Researcher: A tryptophan, the bulkiest of the amino acids, sits in a strand of our target, a transposase from Hyphomicrobiales. The binder is a nanobody.

The target sequence is MKLLTKAQYDKLLENGRRQAPLKGTEGELDFAPVVKLFNAYGAGTWLLTELDPDEPDIAWALADLGMGCAEFGTISLSELASLRHPLGFTLIERDRSWEASAPVSAYIRASVEAGHIIDHLPAEQQSSQAL

The starting nanobody is QVQLVESGGGLVQPGGSLRLSCAASGFTISKFITSWVRQAPGEGFEWVSSIISSGATLDGDSAKGRFTTSRDDAKNTLYLQMSNLQPEDTGVYYCATTIFSISGGLKFSWGQGTQVTVSS

Predicted starting complex, target first:
Amino acid sequence: MKLLTKAQYDKLLENGRRQAPLKGTEGELDFAPVVKLFNAYGAGTWLLTELDPDEPDIAWALADLGMGCAEFGTISLSELASLRHPLGFTLIERDRSWEASAPVSAYIRASVEAGHIIDHLPAEQQSSQAL
Amino acid sequence: QVQLVESGGGLVQPGGSLRLSCAASGFTISKFITSWVRQAPGEGFEWVSSIISSGATLDGDSAKGRFTTSRDDAKNTLYLQMSNLQPEDTGVYYCATTIFSISGGLKFSWGQGTQVTVSS
């Protein structure tokens, strides 16, 4: 099972290409997350915004690993896809019904405050349009 | 800071029972998949059972009908109740969980193990 559809992969990669010249500047873009990945059997939730255009196995995501905090950082897609239970079933799935309603910064603020991912924002926390 | 400490092993006669404990610290055990695995002398690791975040259990062939896995969320502790033990159950028993590193890598965390010896 692939973690990403072609459309999701292409969008994440395009976001990464747009971001690359802006990284480390005040011009950094605030993308809406493109896809939610989650562990169906325990802790682990990721809201992905972009791929590294030079190494597109690496994604930027708001991550909640079940340790009492949420952080924005990187993760390897191939590492996530390889995670299995000893019975052989894969642990990480794509949420097929989830759609972002805000830029990732809104999710980050809510999630850092809560100490875990908030993946559904109340209307008052859905600020400016997603990029 | 993630730590798992197994205890409750010992010497028991065939047909006997033991209750193993795995005290977890540095994380909330009920949020993670946590497993019992064992290693007999001179052999590889064998998965025994898992408990998932919902509380449902998954049992390996060696555990079915004899071993019961449970979790006490208030004590942050995983248990393995073993009954009708046989010499082939001899080994070191570990509890293990998947912990995702803050730096983005994936890790299994394991305890030091507790020895179970089934012998007449």
């Amino acid at each position: 099972m692939k973690l990403l559809t072609k459309a999701q992969y292409d969008k994440l990669l395009e976001n990464g290409r747009r971001q690359a010249p802006l990284k480390g500047t005040e011009g950094e873009l605030d993308f809406a997350p493109v896809v939610k990945l989650f562990n169906a059997y325990g802790a682990g939730t990721w809201l992905l915004t972009e791929l590294d255009p030079d190494e597109p196995d690496i994604a930027w995501a708001l991550a909640d690993l079940g340790m009492g905090c949420a952080e924005f950082g990187t993760i390897s897609l191939s590492e996530l896809a390889s995670l299995r239970h000893p019975l052989g079933f894969t642990l990480i799935e794509r949420d097929r019904s989830w759609e972002a309603s805000a830029p990732v910064s809104a999710y980050i603020r809510a999630s850092v405050e809560a100490g875990h991912i908030i993946d559904h924002l109340p209307a008052e926390q859905q600020s400016s349009q997603a990029l | 800071q993630v730590q798992l400490v197994e205890s409750g092993g010992g010497l028991v006669q065939p047909g006997g029972s033991l209750r193993l404990s795995c005290a977890a610290s540095g994380f909330t055990i009920s949020k993670f998949i946590t497993s019992w695995v064992r290693q007999a002398p001179g052999e590889g690791f064998e998965w025994v059972s898992s408990i998932i975040s919902s509380g449902a259990t998954l049992d390996g062939d060696s555990a079915k009908g004899r071993f019961t896995t449970s979790r006490d969320d208030a004590k942050n502790t995983l248990y393995l109740q073993m009954s009708n033990l046989q010499p082939e159950d001899t080994g070191v028993y570990y509890c293990a969980t998947t912990i995702f590193s803050i730096s983005g890598g994936l890790k299994f965390s394991w305890g030091q193990g507790t020895q179970v010896t089934v012998s007449s």

Numbering runs sequentially along each chain, without an antibody scheme. What are your answers based on?

Modeller: Every structure and binding outcome here is a computer prediction, with no experimental measurement behind it. Each variant carries swaps in the nanobody and is compared with the parent sequence, the best design up to that point.

Researcher: Gain, loss or no change from phenylalanine 100 to leucine with glycine 104 to phenylalanine?

Modeller: A predicted loss. Both lie in CDR3, the third binding loop, where one aromatic ring leaves and another arrives. Neither the starting nanobody nor this variant docks convincingly, so contacts cannot explain it.

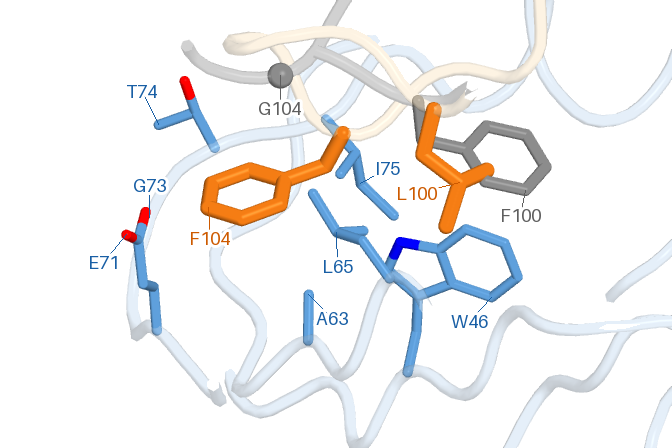
Phenylalanine 100 to leucine and glycine 104 to phenylalanine near target Trp46, Leu65 and Thr74, with old side chains gray, new ones orange and target residues blue. Throughout, dashed lines are the polar contacts of just the one model drawn; the text counts only contacts that most of the models share.

Researcher: If the parent sequence acquires phenylalanine 100 to histidine and glycine 105 to asparagine, which way does binding move?

Modeller: Downward, most likely. CDR3 becomes more polar and gives up a flexible glycine, and the placement stays uncertain.

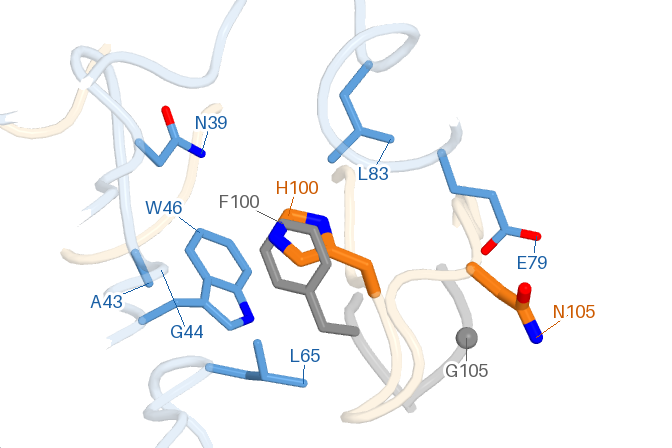
Phenylalanine 100 to histidine and glycine 105 to asparagine, with target Trp46, Glu79 and Leu83.

Researcher: What does phenylalanine 100 to tryptophan do?

Modeller: It weakens predicted binding. A larger ring offers more surface to bury, but no reliable interface emerges.

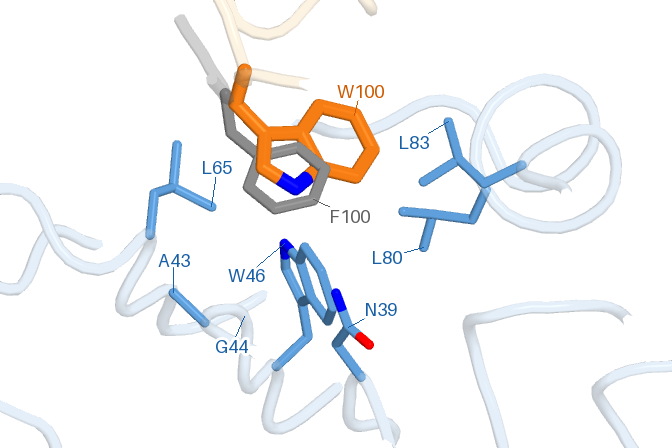
Phenylalanine 100 to tryptophan, with target Trp46, Leu65 and Leu83.

Researcher: Is phenylalanine 32 to isoleucine with glycine 104 to serine favourable?

Modeller: No, it is predicted to be unfavourable. CDR1 loses a ring and CDR3 some backbone freedom, and either could be responsible.

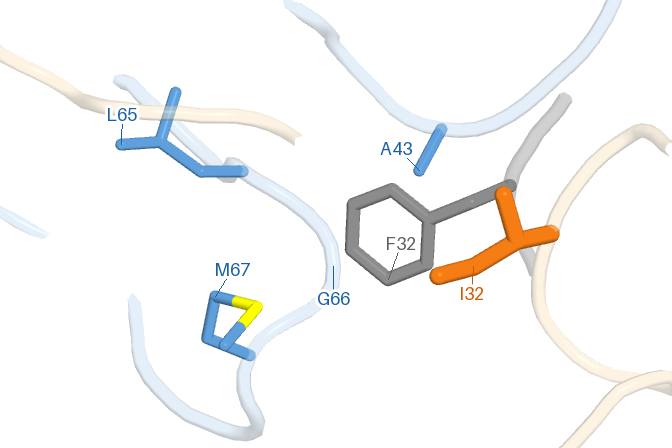
Phenylalanine 32 to isoleucine, with target Ala43, Gly66 and Met67.

Researcher: Gain or loss from serine 53 to glycine plus phenylalanine 100 to tryptophan?

Modeller: A computed loss. Removing a small CDR2 side chain does not rescue the tryptophan, and docking remains unresolved.

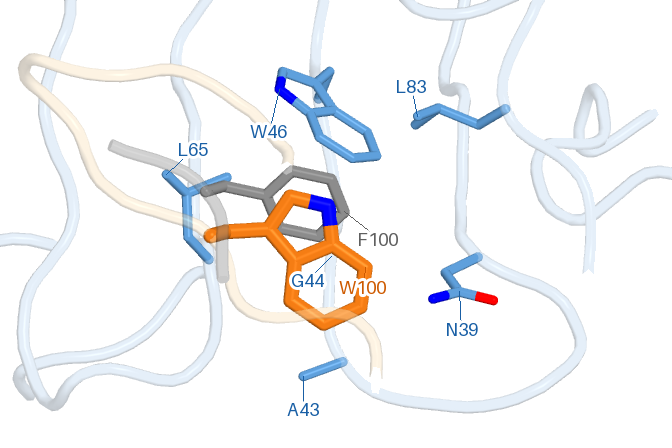
Phenylalanine 100 to tryptophan, with target Asn39, Trp46 and Leu65.

Researcher: Suppose phenylalanine 100 to histidine comes alone. Where does binding go?

Modeller: Down, in the prediction. A smaller, polar ring gives no settled interface either, even with the binder's Gly105 intact.

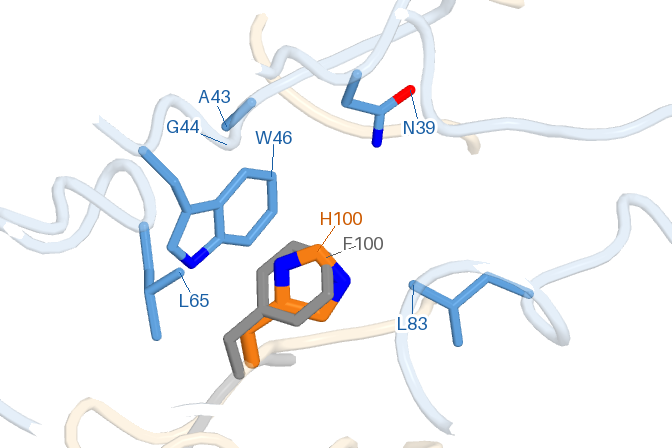
Phenylalanine 100 to histidine, with target Trp46, Leu65 and Leu83.

Researcher: What is the effect of isoleucine 52 to valine, serine 53 to lysine, phenylalanine 100 to isoleucine and leucine 106 to glutamate together?

Modeller: Modelled binding weakens. CDR2 gains a positive charge and CDR3 a negative one, but with so many swaps and no trustworthy pose, none can be singled out.

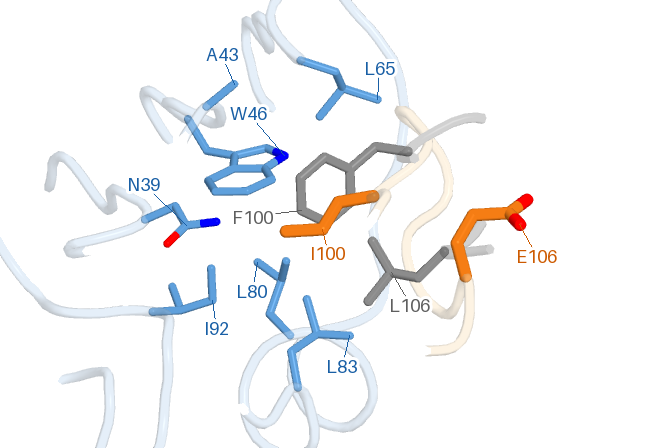
Phenylalanine 100 to isoleucine and leucine 106 to glutamate, with target Trp46, Leu80 and Leu83.

Researcher: Does isoleucine 33 to valine favour binding?

Modeller: No, the prediction goes against it. This CDR1 side chain stays branched and hydrophobic but loses a carbon, and there are no dependable contacts to say why that matters.

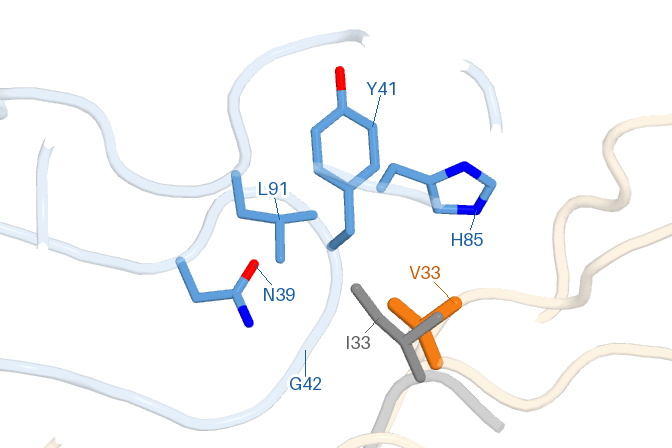
Isoleucine 33 to valine, with target Tyr41, His85 and Leu91.

Researcher: Gain, loss or no change from serine 53 to glycine alone?

Modeller: A predicted loss. Glycine removes a hydroxyl and may loosen CDR2, while the nanobody's position remains in doubt.

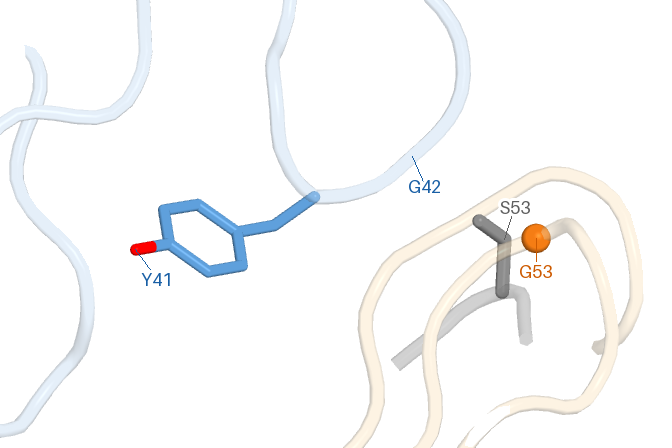
Serine 53 to glycine, with target Tyr41 and Gly42.

Researcher: If isoleucine 52 to threonine is introduced, which way does binding shift?

Modeller: Probably downward. Threonine keeps the branching in a smaller, more polar side chain, and again no clear docking results.

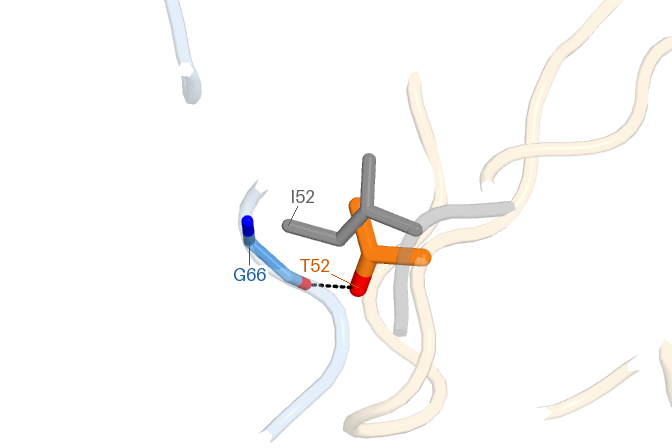
Isoleucine 52 to threonine, with the old binder laid onto the new pose and target Gly66 drawn.

Researcher: What does leucine 106 to methionine do?

Modeller: It lowers expected binding. A more pliable hydrophobic side chain in CDR3 leaves the complex ill defined.

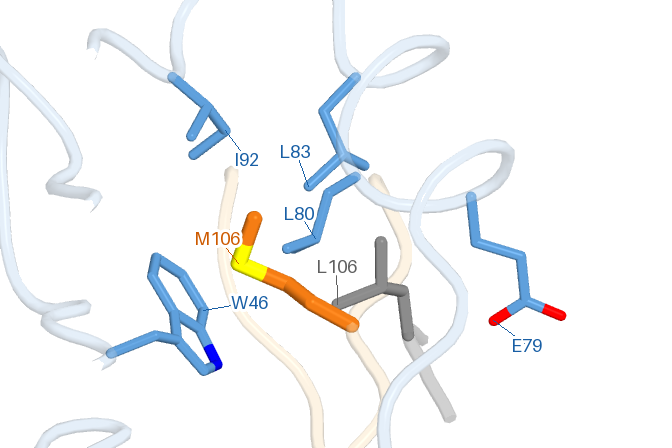
Leucine 106 to methionine, with target Glu79, Leu80 and Leu83.

Researcher: Is phenylalanine 32 to tyrosine with phenylalanine 100 to histidine favourable?

Modeller: Unfavourable, as modelled. Both rings become more polar. Histidine already loses by itself, so this says little about the tyrosine.

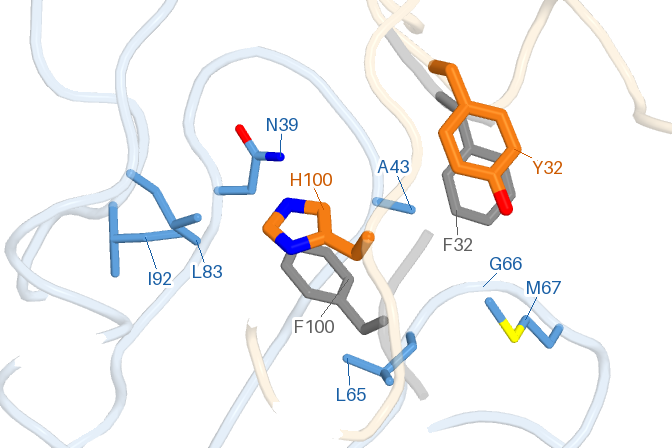
Phenylalanine 32 to tyrosine and phenylalanine 100 to histidine, with target Ala43, Leu65 and Met67.

Researcher: Gain or loss from phenylalanine 32 to glycine?

Modeller: A computed loss. Deleting the ring could cost CDR1 both shape and contact surface, though no reliable pose confirms that. The parent sequence is still the starting nanobody.

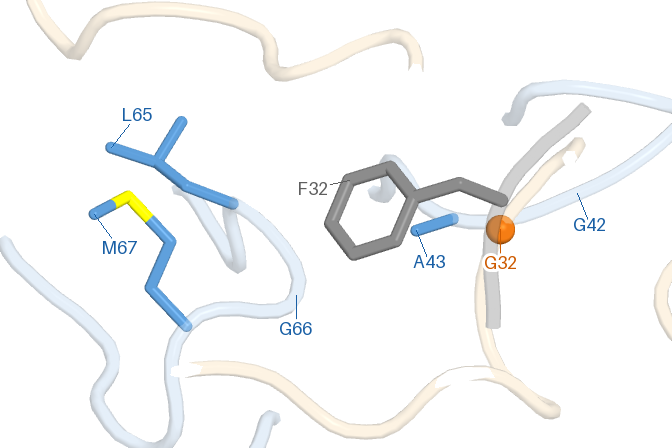
Phenylalanine 32 to glycine, with target Ala43, Gly66 and Met67.

Researcher: Suppose it acquires just phenylalanine 100 to isoleucine and leucine 106 to glutamate. Where does binding move?

Modeller: Sharply upward, in the prediction, and this becomes the parent sequence. The nanobody now has a well-defined place on the target. Its Ile100 nestles against target Trp46 and Leu83, and its Glu106 also leans on that leucine, presumably through the carbon portion of its side chain.

A compact, branched hydrophobe may fit here better than a ring, but neither swap appears alone, so they share the credit. The same pair loses when accompanied by Val52 and Lys53, which implicates one or both of those CDR2 swaps.

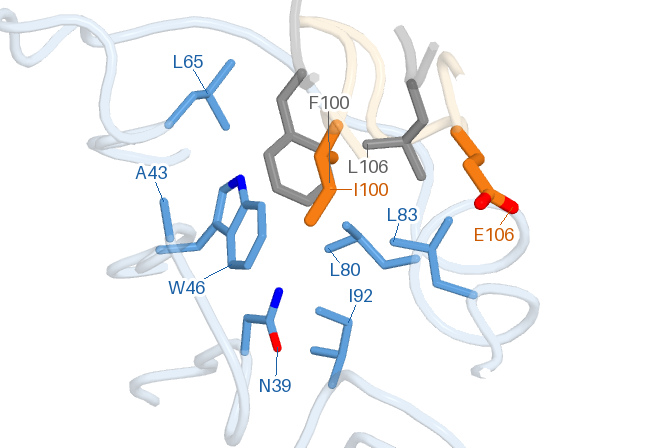
Phenylalanine 100 to isoleucine and leucine 106 to glutamate, with target Trp46, Leu65 and Leu83.

Researcher: What do leucine 58 to phenylalanine and phenylalanine 108 to tryptophan do?

Modeller: They strengthen predicted binding, and both are kept. In CDR2, Phe58 meets the same target loop residues as the leucine before it: His85, Leu87 and Phe89. Its broad ring plausibly covers that aromatic and hydrophobic patch more fully.

In CDR3, Phe108 has no persistent contact, whereas Trp108 just grazes target Pro86. The binder's Ile100 also gains contact with target Asn39 and Leu65, suggesting a small adjustment in the fit. Which swap matters more is unknown.

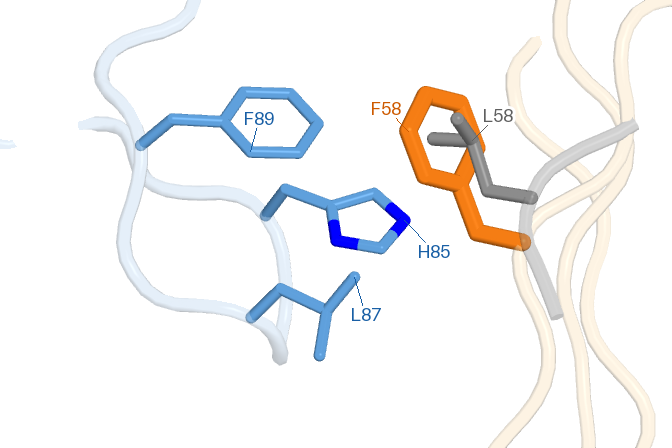
Leucine 58 to phenylalanine, with target His85, Leu87 and Phe89.

Researcher: Is isoleucine 33 to valine with serine 103 to methionine favourable?

Modeller: No, it is predicted to be strongly unfavourable, and the parent sequence stays. There, Ile33 rests against target Tyr41 and Leu91, while Ser103 in CDR3 makes a backbone-to-backbone hydrogen bond with target Ser76, a strand residue. The variant loses its defined pose altogether.

Valine may fall short of its hydrophobic partners, consistent with its earlier loss alone. Methionine has the same backbone groups as serine, but its bulk might keep the loop from approaching the strand. The two effects cannot be separated.

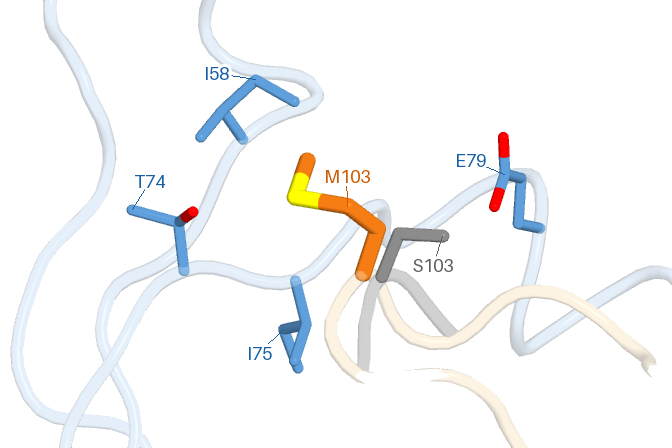
Serine 103 to methionine, with target Thr74, Ile75 and Glu79.

Researcher: Gain, loss or no change from isoleucine 102 to threonine?

Modeller: A predicted gain, and it is carried forward. Either side chain at this CDR3 position only brushes target Leu65, Thr74 and Ile75, and the binder's Ile100 loses its contact with target Asn39, so the contacts don't explain the improvement. Perhaps a lightly buried position suits a smaller residue whose hydroxyl can interact with water.

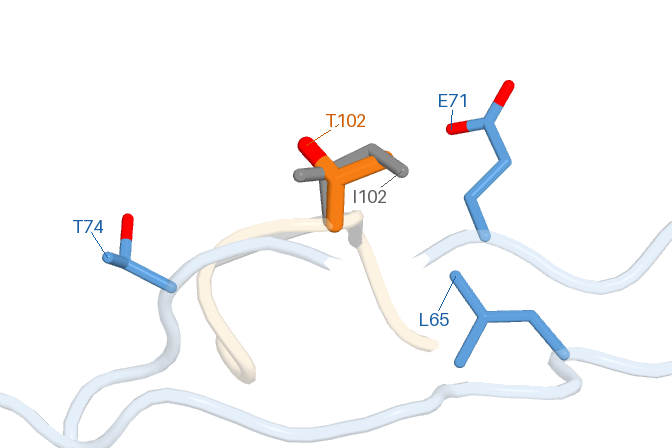
Isoleucine 102 to threonine, with target Leu65, Glu71 and Thr74.

Researcher: If the parent sequence takes lysine 31 to isoleucine, isoleucine 52 to valine, serine 53 to alanine and isoleucine 99 to phenylalanine, which way does binding go?

Modeller: Upward, most likely, and all are kept. In CDR1, Ile31 retains the lysine's backbone hydrogen bond with target Ala43 and adds close contact with Ala43 and Gly66. Those small loop residues may welcome a compact hydrophobe more than a long, charged chain. In CDR3, Phe99 lies against target Met67 as the isoleucine does, and aromatic rings often pair well with methionine.

In CDR2, Val52 still touches target Tyr41. Ala53 keeps the backbone-to-backbone hydrogen bond with that tyrosine but lacks the serine hydroxyl's bond to its backbone. The binder's Ser50 also loses its packing contact with target His85. No swap is isolated, though valine's presence here makes Lys53 the likelier culprit in the earlier variant that paired them.

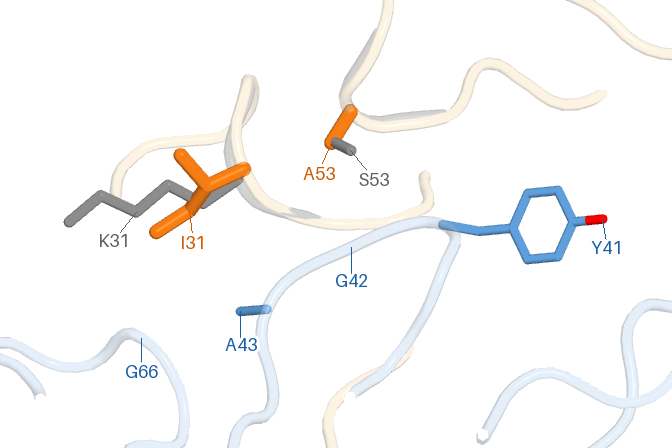
Lysine 31 to isoleucine and serine 53 to alanine, with target Tyr41, Ala43 and Gly66.

Researcher: Which design is best overall?

Modeller: That last variant, which has a confidently modelled interface and is predicted to bind far better than the start.

Its sequence is QVQLVESGGGLVQPGGSLRLSCAASGFTISIFITSWVRQAPGEGFEWVSSIVASGATFDGDSAKGRFTTSRDDAKNTLYLQMSNLQPEDTGVYYCATTFISTSGGEKWSWGQGTQVTVSS

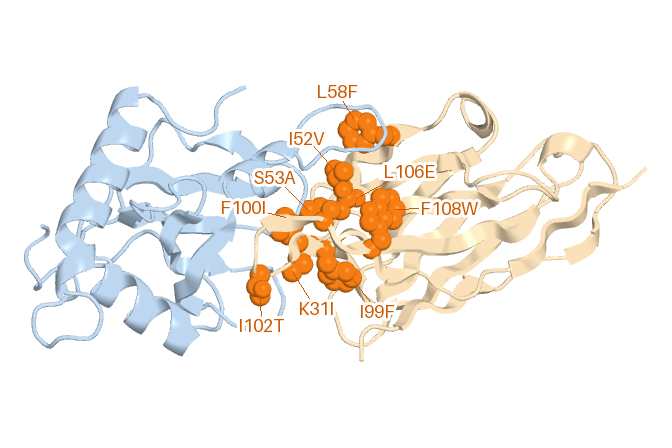
The whole final complex, with the target pale blue, the binder pale orange and the side chains that differ from the start as orange spheres.

Researcher: So what does this target want from a binder?

Modeller: The predictions favour hydrophobic side chains on several neighbouring patches, held in register by hydrogen bonds. Target Trp46, Leu65 and Leu83 take a branched aliphatic residue, the binder's Ile100. It arrives with Glu106, although that glutamate has no clear contact in the final complex.

Aromatic rings suit two other patches. The binder's Phe27, Phe32 and Phe99 gather around target Met67, with Ile31 and Phe32 covering target Ala43 and Gly66. The binder's Phe58 and framework Trp47 share the target loop running from His85 to Phe89, and its Ser50 hydrogen-bonds to that histidine. Target Tyr41 takes branched hydrophobes, Ile33 and Val52, with the isoleucine also reaching target Leu91.

Backbone hydrogen bonds join binder positions 31, 53 and 103 to target Ala43, Tyr41 and Ser76, respectively. The binder's Ser103 and the backbone of its Gly105 also bond to Glu79 in a target helix. Small residues appear to suit 53, 103 and 105, and threonine is preferred to isoleucine at 102.

The predictions argue against tryptophan or histidine at binder position 100, shortening Ile33, threonine at 52, methionine at 106, and glycine at 32 or 53, though those single swaps are all judged without a reliable pose. Lysine at 53 and methionine at 103 appear only alongside other swaps, but both are worth avoiding where the binder's backbone must come close to the target's.